Target, 6-carboxy-5,6,7,8-tetrahydropterin synthase from Pseudobdellovibrionaceae: MDNGSDPRCRRRNKHQMMIVLTYEFSSAHLYHQKTWSTQKNKEVFGKCYTEHGHGHNYKLQLEIEIGDAYPEPALAAIQKTVKPVISKIDHTHLNFDVPYFKDIIPTTENISLYLKDQVVLPAPYQLKLLRLFEMDSIFVELTI

Starting minibinder, 64 residues: MKKIKMIIRLIPEDSETGEFVDFEKEVPENFRAPVPYRVRGSDGKLYELWHFSAEPGKAKEIKE

Backbone model:
Amino acid sequence: MDNGSDPRCRRRNKHQMMIVLTYEFSSAHLYHQKTWSTQKNKEVFGKCYTEHGHGHNYKLQLEIEIGDAYPEPALAAIQKTVKPVISKIDHTHLNFDVPYFKDIIPTTENISLYLKDQVVLPAPYQLKLLRLFEMDSIFVELTI
Amino acid sequence: MKKIKMIIRLIPEDSETGEFVDFEKEVPENFRAPVPYRVRGSDGKLYELWHFSAEPGKAKEIKE
């Protein structure tokens, strides 16, 4: 009579842990369609089209699925990946200092999409939501 | 190609209510937004996004 173990264990629902991280950075930009006249750029973009651009204090929120990993090591690994991405654009002029924005207008949508592409998390962590605030009253949210 | 859900939230220029309007769409992962562009908000109105007078990121209603 074997009763060493019963292979039937009740399967419990797994809890997926999420962490939410917030970063801030400041960047300047201008809105310029290179194929438009100066007058048309000024008419359409107004203050966003200036000779030197202007700056914003951006807030970035990331929601990251870490599964059943311990939060402290997960946070450390994630920070090592994300902080360099932020550092590359913090205190920069997006149009002139960041090659990606040479031909892509750095709207809040396009900055959020850039960040989505640049934030490459180590396995098994998954970016699930990215929210970028240009101002308290204006944000773009990407659900991935 | 996978799609991602994009929500833009803002208070439109010259808003009568001062309430947020959401602009929701599904876009491919390689999407890049044209500037400016027109999109229908959560209030059912048509807007041109990134058309500004004083503040970047605002939307202006387009009368249909």

The site combines a target strand running through Phe139 to Thr143, a helix bearing Glu109 and Asp117, and neighbouring loops. The binder's first strand pairs with the target strand, while its loops cover the helix and nearby aromatic residues. All structures are predicted, and every binding outcome is computed from them, not measured. Mutations refer to the binder, and each variant is compared with the reference, the best design so far.

The p.Arg9Tyr/p.Pro36Asn variant is predicted to associate less readily than the starting design. Binder Tyr9 keeps the contacts with target Phe139 and adds a hydrogen bond to Glu141, but Asn36 loses proline's packing against target Trp36 and Val44. That nonpolar loss may outweigh the gain.

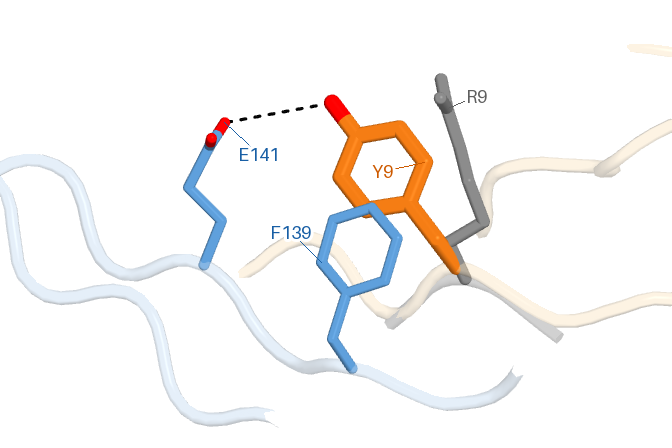
The p.Arg9Tyr site, with the old side chain in gray, the new in orange, and target Phe139 and Glu141 in blue. These views use one predicted model apiece and draw its polar contacts as dashes; the discussion ignores those that don't recur across predictions.

The modelled effect of p.Leu49His/p.Ala54Ile is to weaken binding. Binder His49 hydrogen-bonds to target Glu109, which leucine only grazed, and Ile54 reaches target His54, where alanine had no stable partner. These added contacts do not explain the decline.

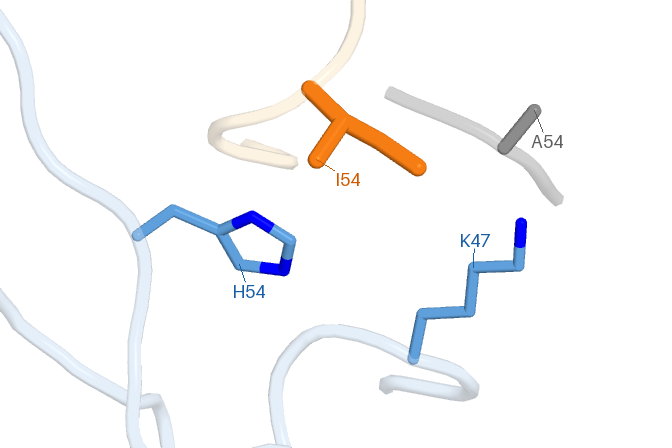
Superposed side chains for p.Ala54Ile, near target Lys47 and His54.

Following p.Arg9Gly/p.Lys58Phe, predicted binding is far weaker. Binder Gly9 retains the backbone hydrogen bond to target Phe139 but has no side chain to pack there, and glycine may also loosen the strand. Binder Phe58 gains contact with target Ile138, apparently without compensating.

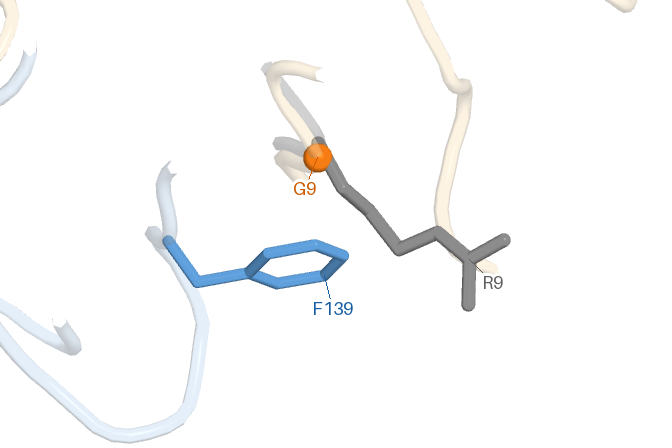
The p.Arg9Gly site beside target Phe139.

Introduced into the reference, p.Phe31Gln/p.Val35Phe impairs computed binding. Binder residue 31 remains marginal against target Leu113. Binder Val35 nestled against target Phe45, Ile105 and Thr107, whereas Phe35 only brushes Thr107, suggesting that the ring is too large. The pose shifts, and binder Arg32 loses target Tyr100.

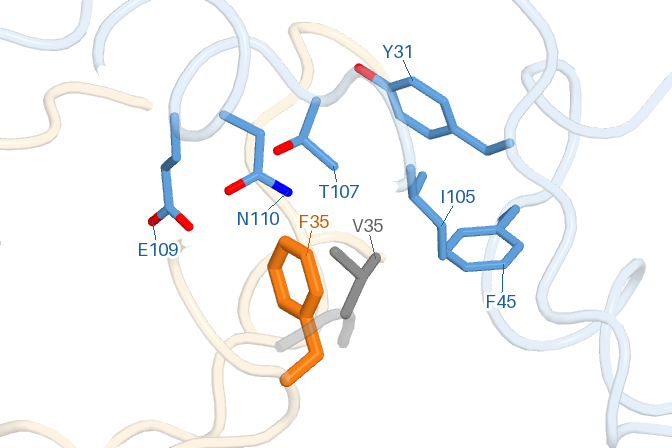
The p.Val35Phe site among target Phe45, Ile105 and Thr107.

The binder with p.Arg32Gln/p.Ala54Val underperforms the reference in prediction. Binder Arg32 hydrogen-bonded to target Tyr100, lay against Ile104 and Leu113, and formed a salt bridge with Asp117. The shorter, neutral glutamine keeps only Ile104, a plausible cause, although binder Val54 also newly touches target His54.

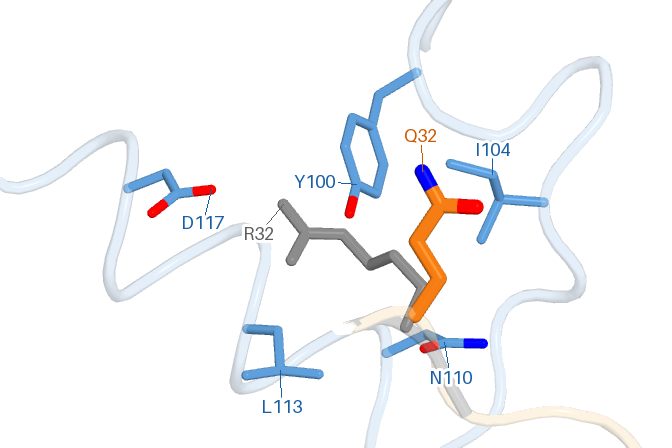
The p.Arg32Gln site with target Tyr100, Ile104 and Asp117.

The p.Ile4Leu/p.Glu55Asp variant is expected to associate about as readily as the reference, which is retained. Binder Leu4 preserves the packing against target Lys116 and Ile144. Binder Asp55 gains a salt bridge to target Lys47, with no evident net benefit.

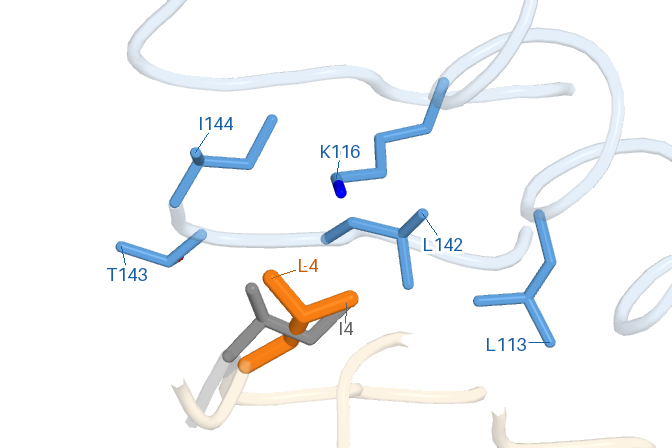
The p.Ile4Leu site near target Lys116 and Ile144.

The predicted effect of p.Ile8Val/p.Phe20Leu is to strengthen binding, and this variant becomes the reference. Both smaller side chains keep their target partners: Glu109 and Val140 for Val8, and Ser137 for Leu20. Reduced bulk may ease the fit, but no new contact explains the gain.

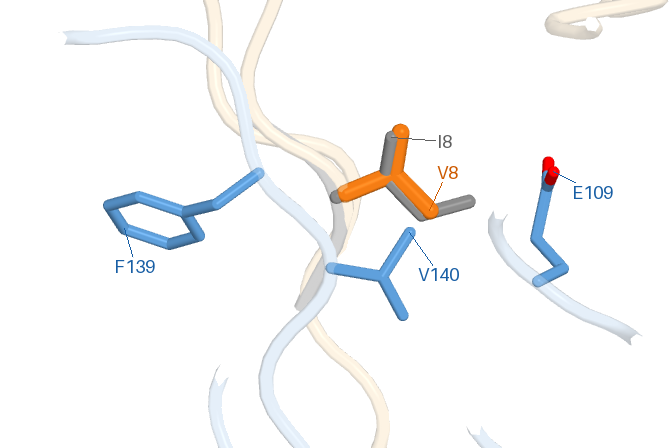
The p.Ile8Val site beside target Glu109 and Val140.

After p.Lys5Asp/p.Arg32Tyr, modelled binding is far weaker, and the complex cannot be placed reliably. Binder Lys5 previously paired with target Thr143, while Arg32 engaged Tyr100 and Asp117. Aspartate suits strands poorly and tyrosine cannot form the salt bridge, so either could contribute.

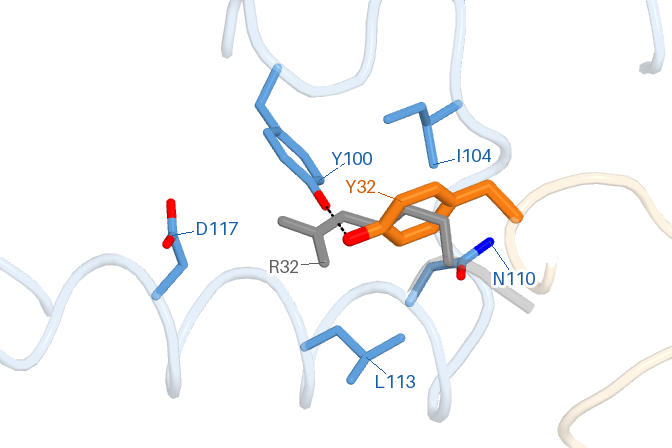
The p.Arg32Tyr site with target Tyr100, Ile104 and Asp117.

Placed in the reference, p.Leu10Met/p.Phe52Ala boosts predicted binding, and both mutations are carried forward. Flexible binder Met10 packs against target Ile138, which leucine had come to touch only lightly. Binder Ala52 trades the ring's contacts with target Tyr31, Phe45 and Thr107 for backbone hydrogen bonds to Thr108 and Glu109. Removing the ring may let the loop settle closer, and binder Ser53 now hydrogen-bonds to target Glu134.

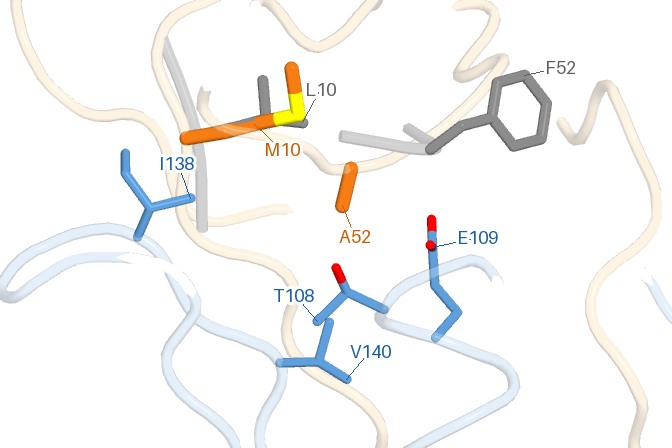
Superposed side chains for p.Leu10Met/p.Phe52Ala, with target Thr108, Glu109 and Ile138.

The binder with p.Glu29Lys/p.Arg32Tyr is computed to fall short of this reference. Binder residue 29 keeps its backbone hydrogen bond to target Lys116. Binder Tyr32 loses arginine's hydrogen bond and salt bridge and only skims target Tyr100, Asn110 and Leu113, making it the likelier cause.

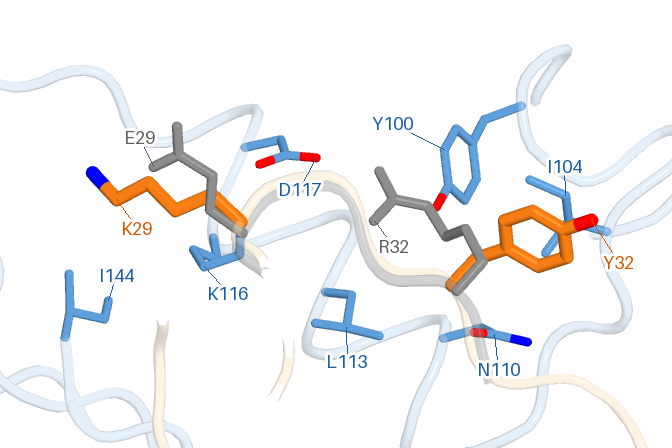
The p.Glu29Lys/p.Arg32Tyr sites with target Tyr100, Lys116 and Asp117.

The p.Ala33Arg/p.Tyr37Lys variant is predicted to associate far less readily, with no dependable binding arrangement. Binder Ala33 and Tyr37 both rested on target Glu109, with Tyr37 also hydrogen-bonding to it. Positive charges might seem suited to a glutamate, but the snug fit may matter more.

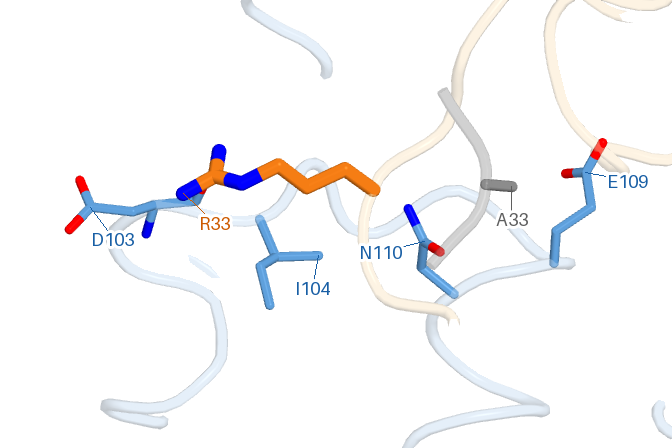
The p.Ala33Arg variant overlaid on the reference pose, near target Glu109 and Asn110.

The computed effect of p.Lys5Asn/p.Arg9Glu is to weaken binding greatly, again leaving the pose uncertain. Both binder positions paired with the target strand, at Thr143 and Phe139. Asparagine is a poor strand former, and glutamate may be repelled by nearby target Glu141.

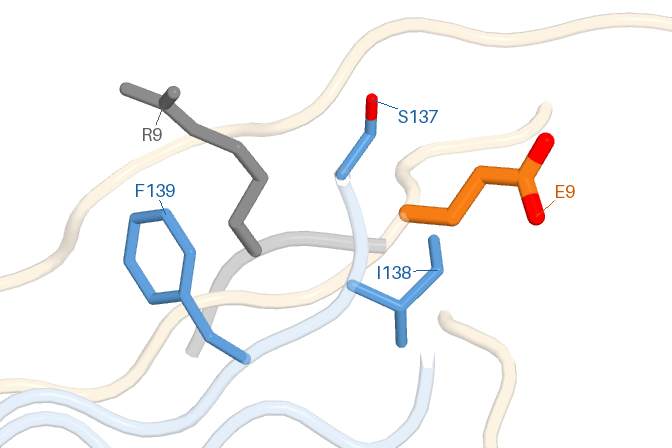
The p.Arg9Glu variant overlaid on the reference pose, beside target Phe139.

Following p.Ile7Val/p.Glu55Gln, predicted binding is about as strong as before, and the reference stands. Binder Val7 preserves the backbone pairing with target Glu141. Binder Gln55 exchanges hydrogen bonds to target His54 and His56 for packing on Met135, suggesting that those bonds are dispensable.

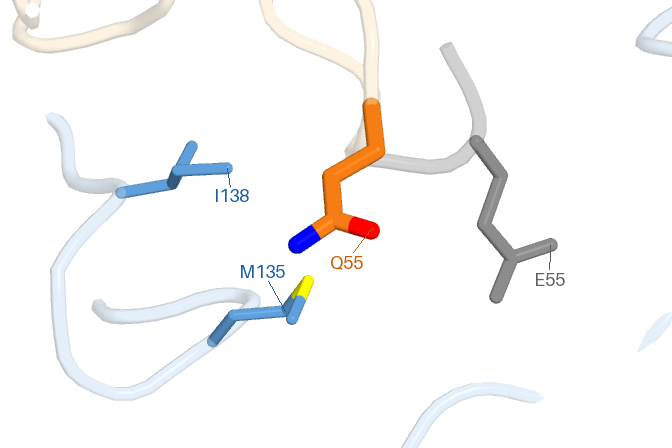
Superposed side chains for p.Glu55Gln, near target Met135 and Ile138.

Swapped into the reference, p.Arg32Asp/p.Glu55Gln impairs modelled binding. Binder Asp32 loses target Tyr100 and puts a negative charge where arginine paired with Asp117. Binder Gln55 makes only faint contacts, but it was tolerated in the preceding variant, which points toward position 32.

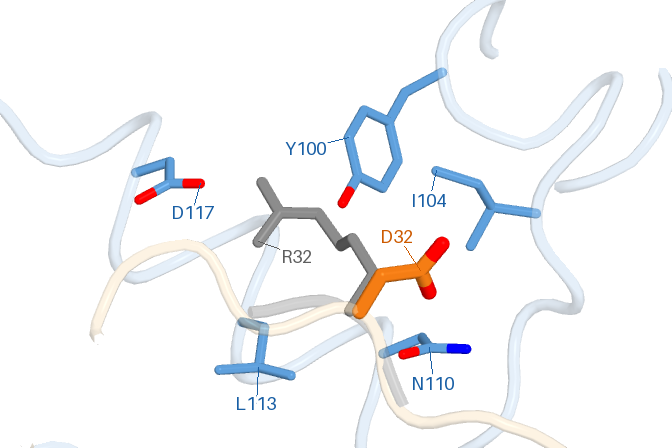
The p.Arg32Asp site with target Tyr100, Ile104 and Asp117.

The binder with p.Ala33Gly/p.Lys58Leu roughly matches the reference in prediction and is not adopted. Binder Gly33 loses packing on target Glu109 but keeps its backbone hydrogen bond to Asn110. Binder Leu58 packs on target Phe45 in place of lysine's contacts with Glu43 and Val44, so losses and gains may balance.

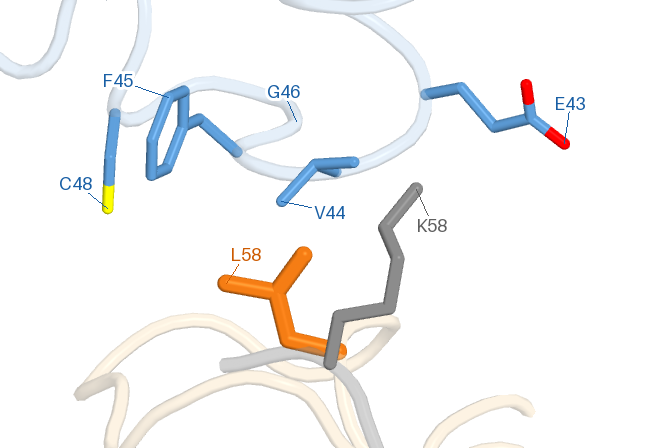
The p.Lys58Leu site near target Glu43, Val44 and Phe45.

The p.Arg32Tyr/p.Ser53Lys variant is expected to associate far less readily. Binder Tyr32 retains only target Ile104. Binder Lys53 lies against target His56 and Glu134, holding the latter through a backbone hydrogen bond. The larger decline than with p.Glu29Lys/p.Arg32Tyr suggests that lysine's bulk adds a penalty.

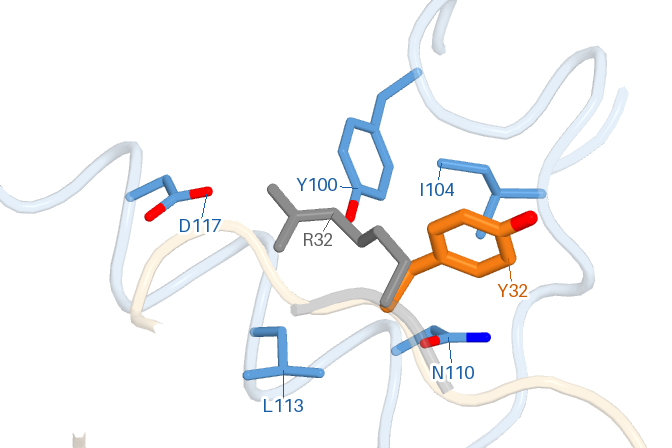
The p.Arg32Tyr site with target Tyr100, Ile104 and Asp117.

The predicted effect of p.Leu49Ile/p.Lys58Ser is to strengthen binding, and the pair enters the reference. Binder Ile49 remains marginal against target Glu109, while Ser58 gives up Glu43 and Val44. The gain may be indirect, as binder Val35 regains target Ile105 and binder His51 moves from target Phe45 to Thr107.

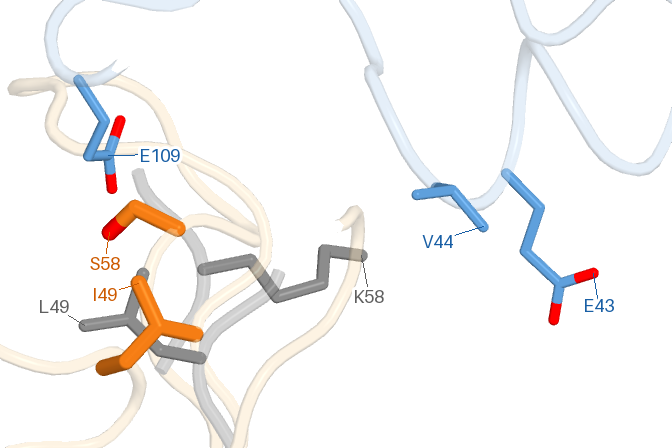
The p.Leu49Ile/p.Lys58Ser sites with target Glu43, Val44 and Glu109.

Following p.Tyr37Phe/p.Ala54Asn, computed binding is weaker. Binder Phe37 still packs on target Glu109 but lacks the hydroxyl that hydrogen-bonded to it. Binder Asn54 keeps target Met135, yet both its backbone and neighbouring Ser53 lose their hydrogen bonds to target Glu134. Either mutation could be responsible.

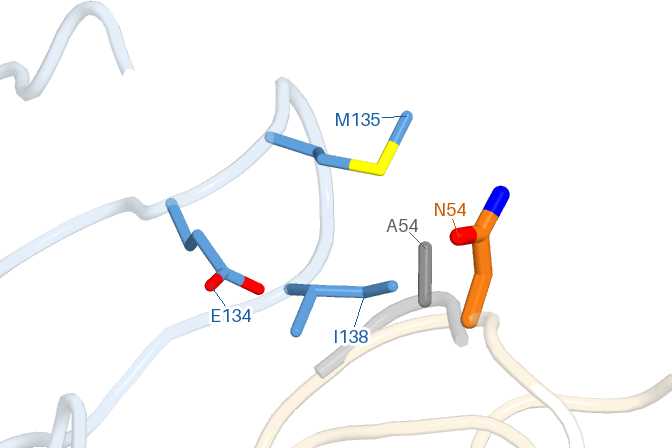
The p.Ala54Asn site beside target Glu134 and Met135.

The best design overall carries p.Ile8Val/p.Leu10Met/p.Phe20Leu/p.Leu49Ile/p.Phe52Ala/p.Lys58Ser. It is predicted to bind far better than the starting design, with a confidently modelled interface.

Final sequence: MKKIKMIVRMIPEDSETGELVDFEKEVPENFRAPVPYRVRGSDGKLYEIWHASAEPGSAKEIKE

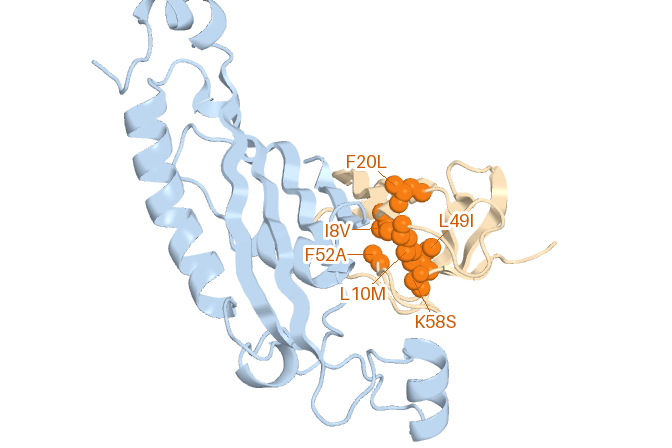
The final complex, with the target in pale blue, the binder in pale orange and the mutated side chains as orange spheres.

Because mutations come in pairs, preferences at single positions remain inferences. The predictions favor a binder strand that pairs through residues 5, 7 and 9 with target Thr143, Glu141 and Phe139, retaining Lys5 and Arg9 and presenting moderately sized nonpolar side chains at 6, 8 and 10. They also favor Arg32 against target Tyr100 and Ile104. Every variant replacing it fares worse, although its salt bridge to Asp117 is absent from the final model.

Elsewhere, the predictions favor a small binder residue at 33, a compact hydrophobic one at 35 and the tyrosine hydroxyl at 37 facing target Glu109. Small residues at 52 to 54 accompany hydrogen bonds to target Thr108, Glu109 and Glu134, while positions 4, 7 and 55 tolerate conservative changes. The models argue against strand-disrupting residues at 5 and 9, added bulk at 33, 35, 53 and 54, and treating an extra contact as sufficient evidence of improvement.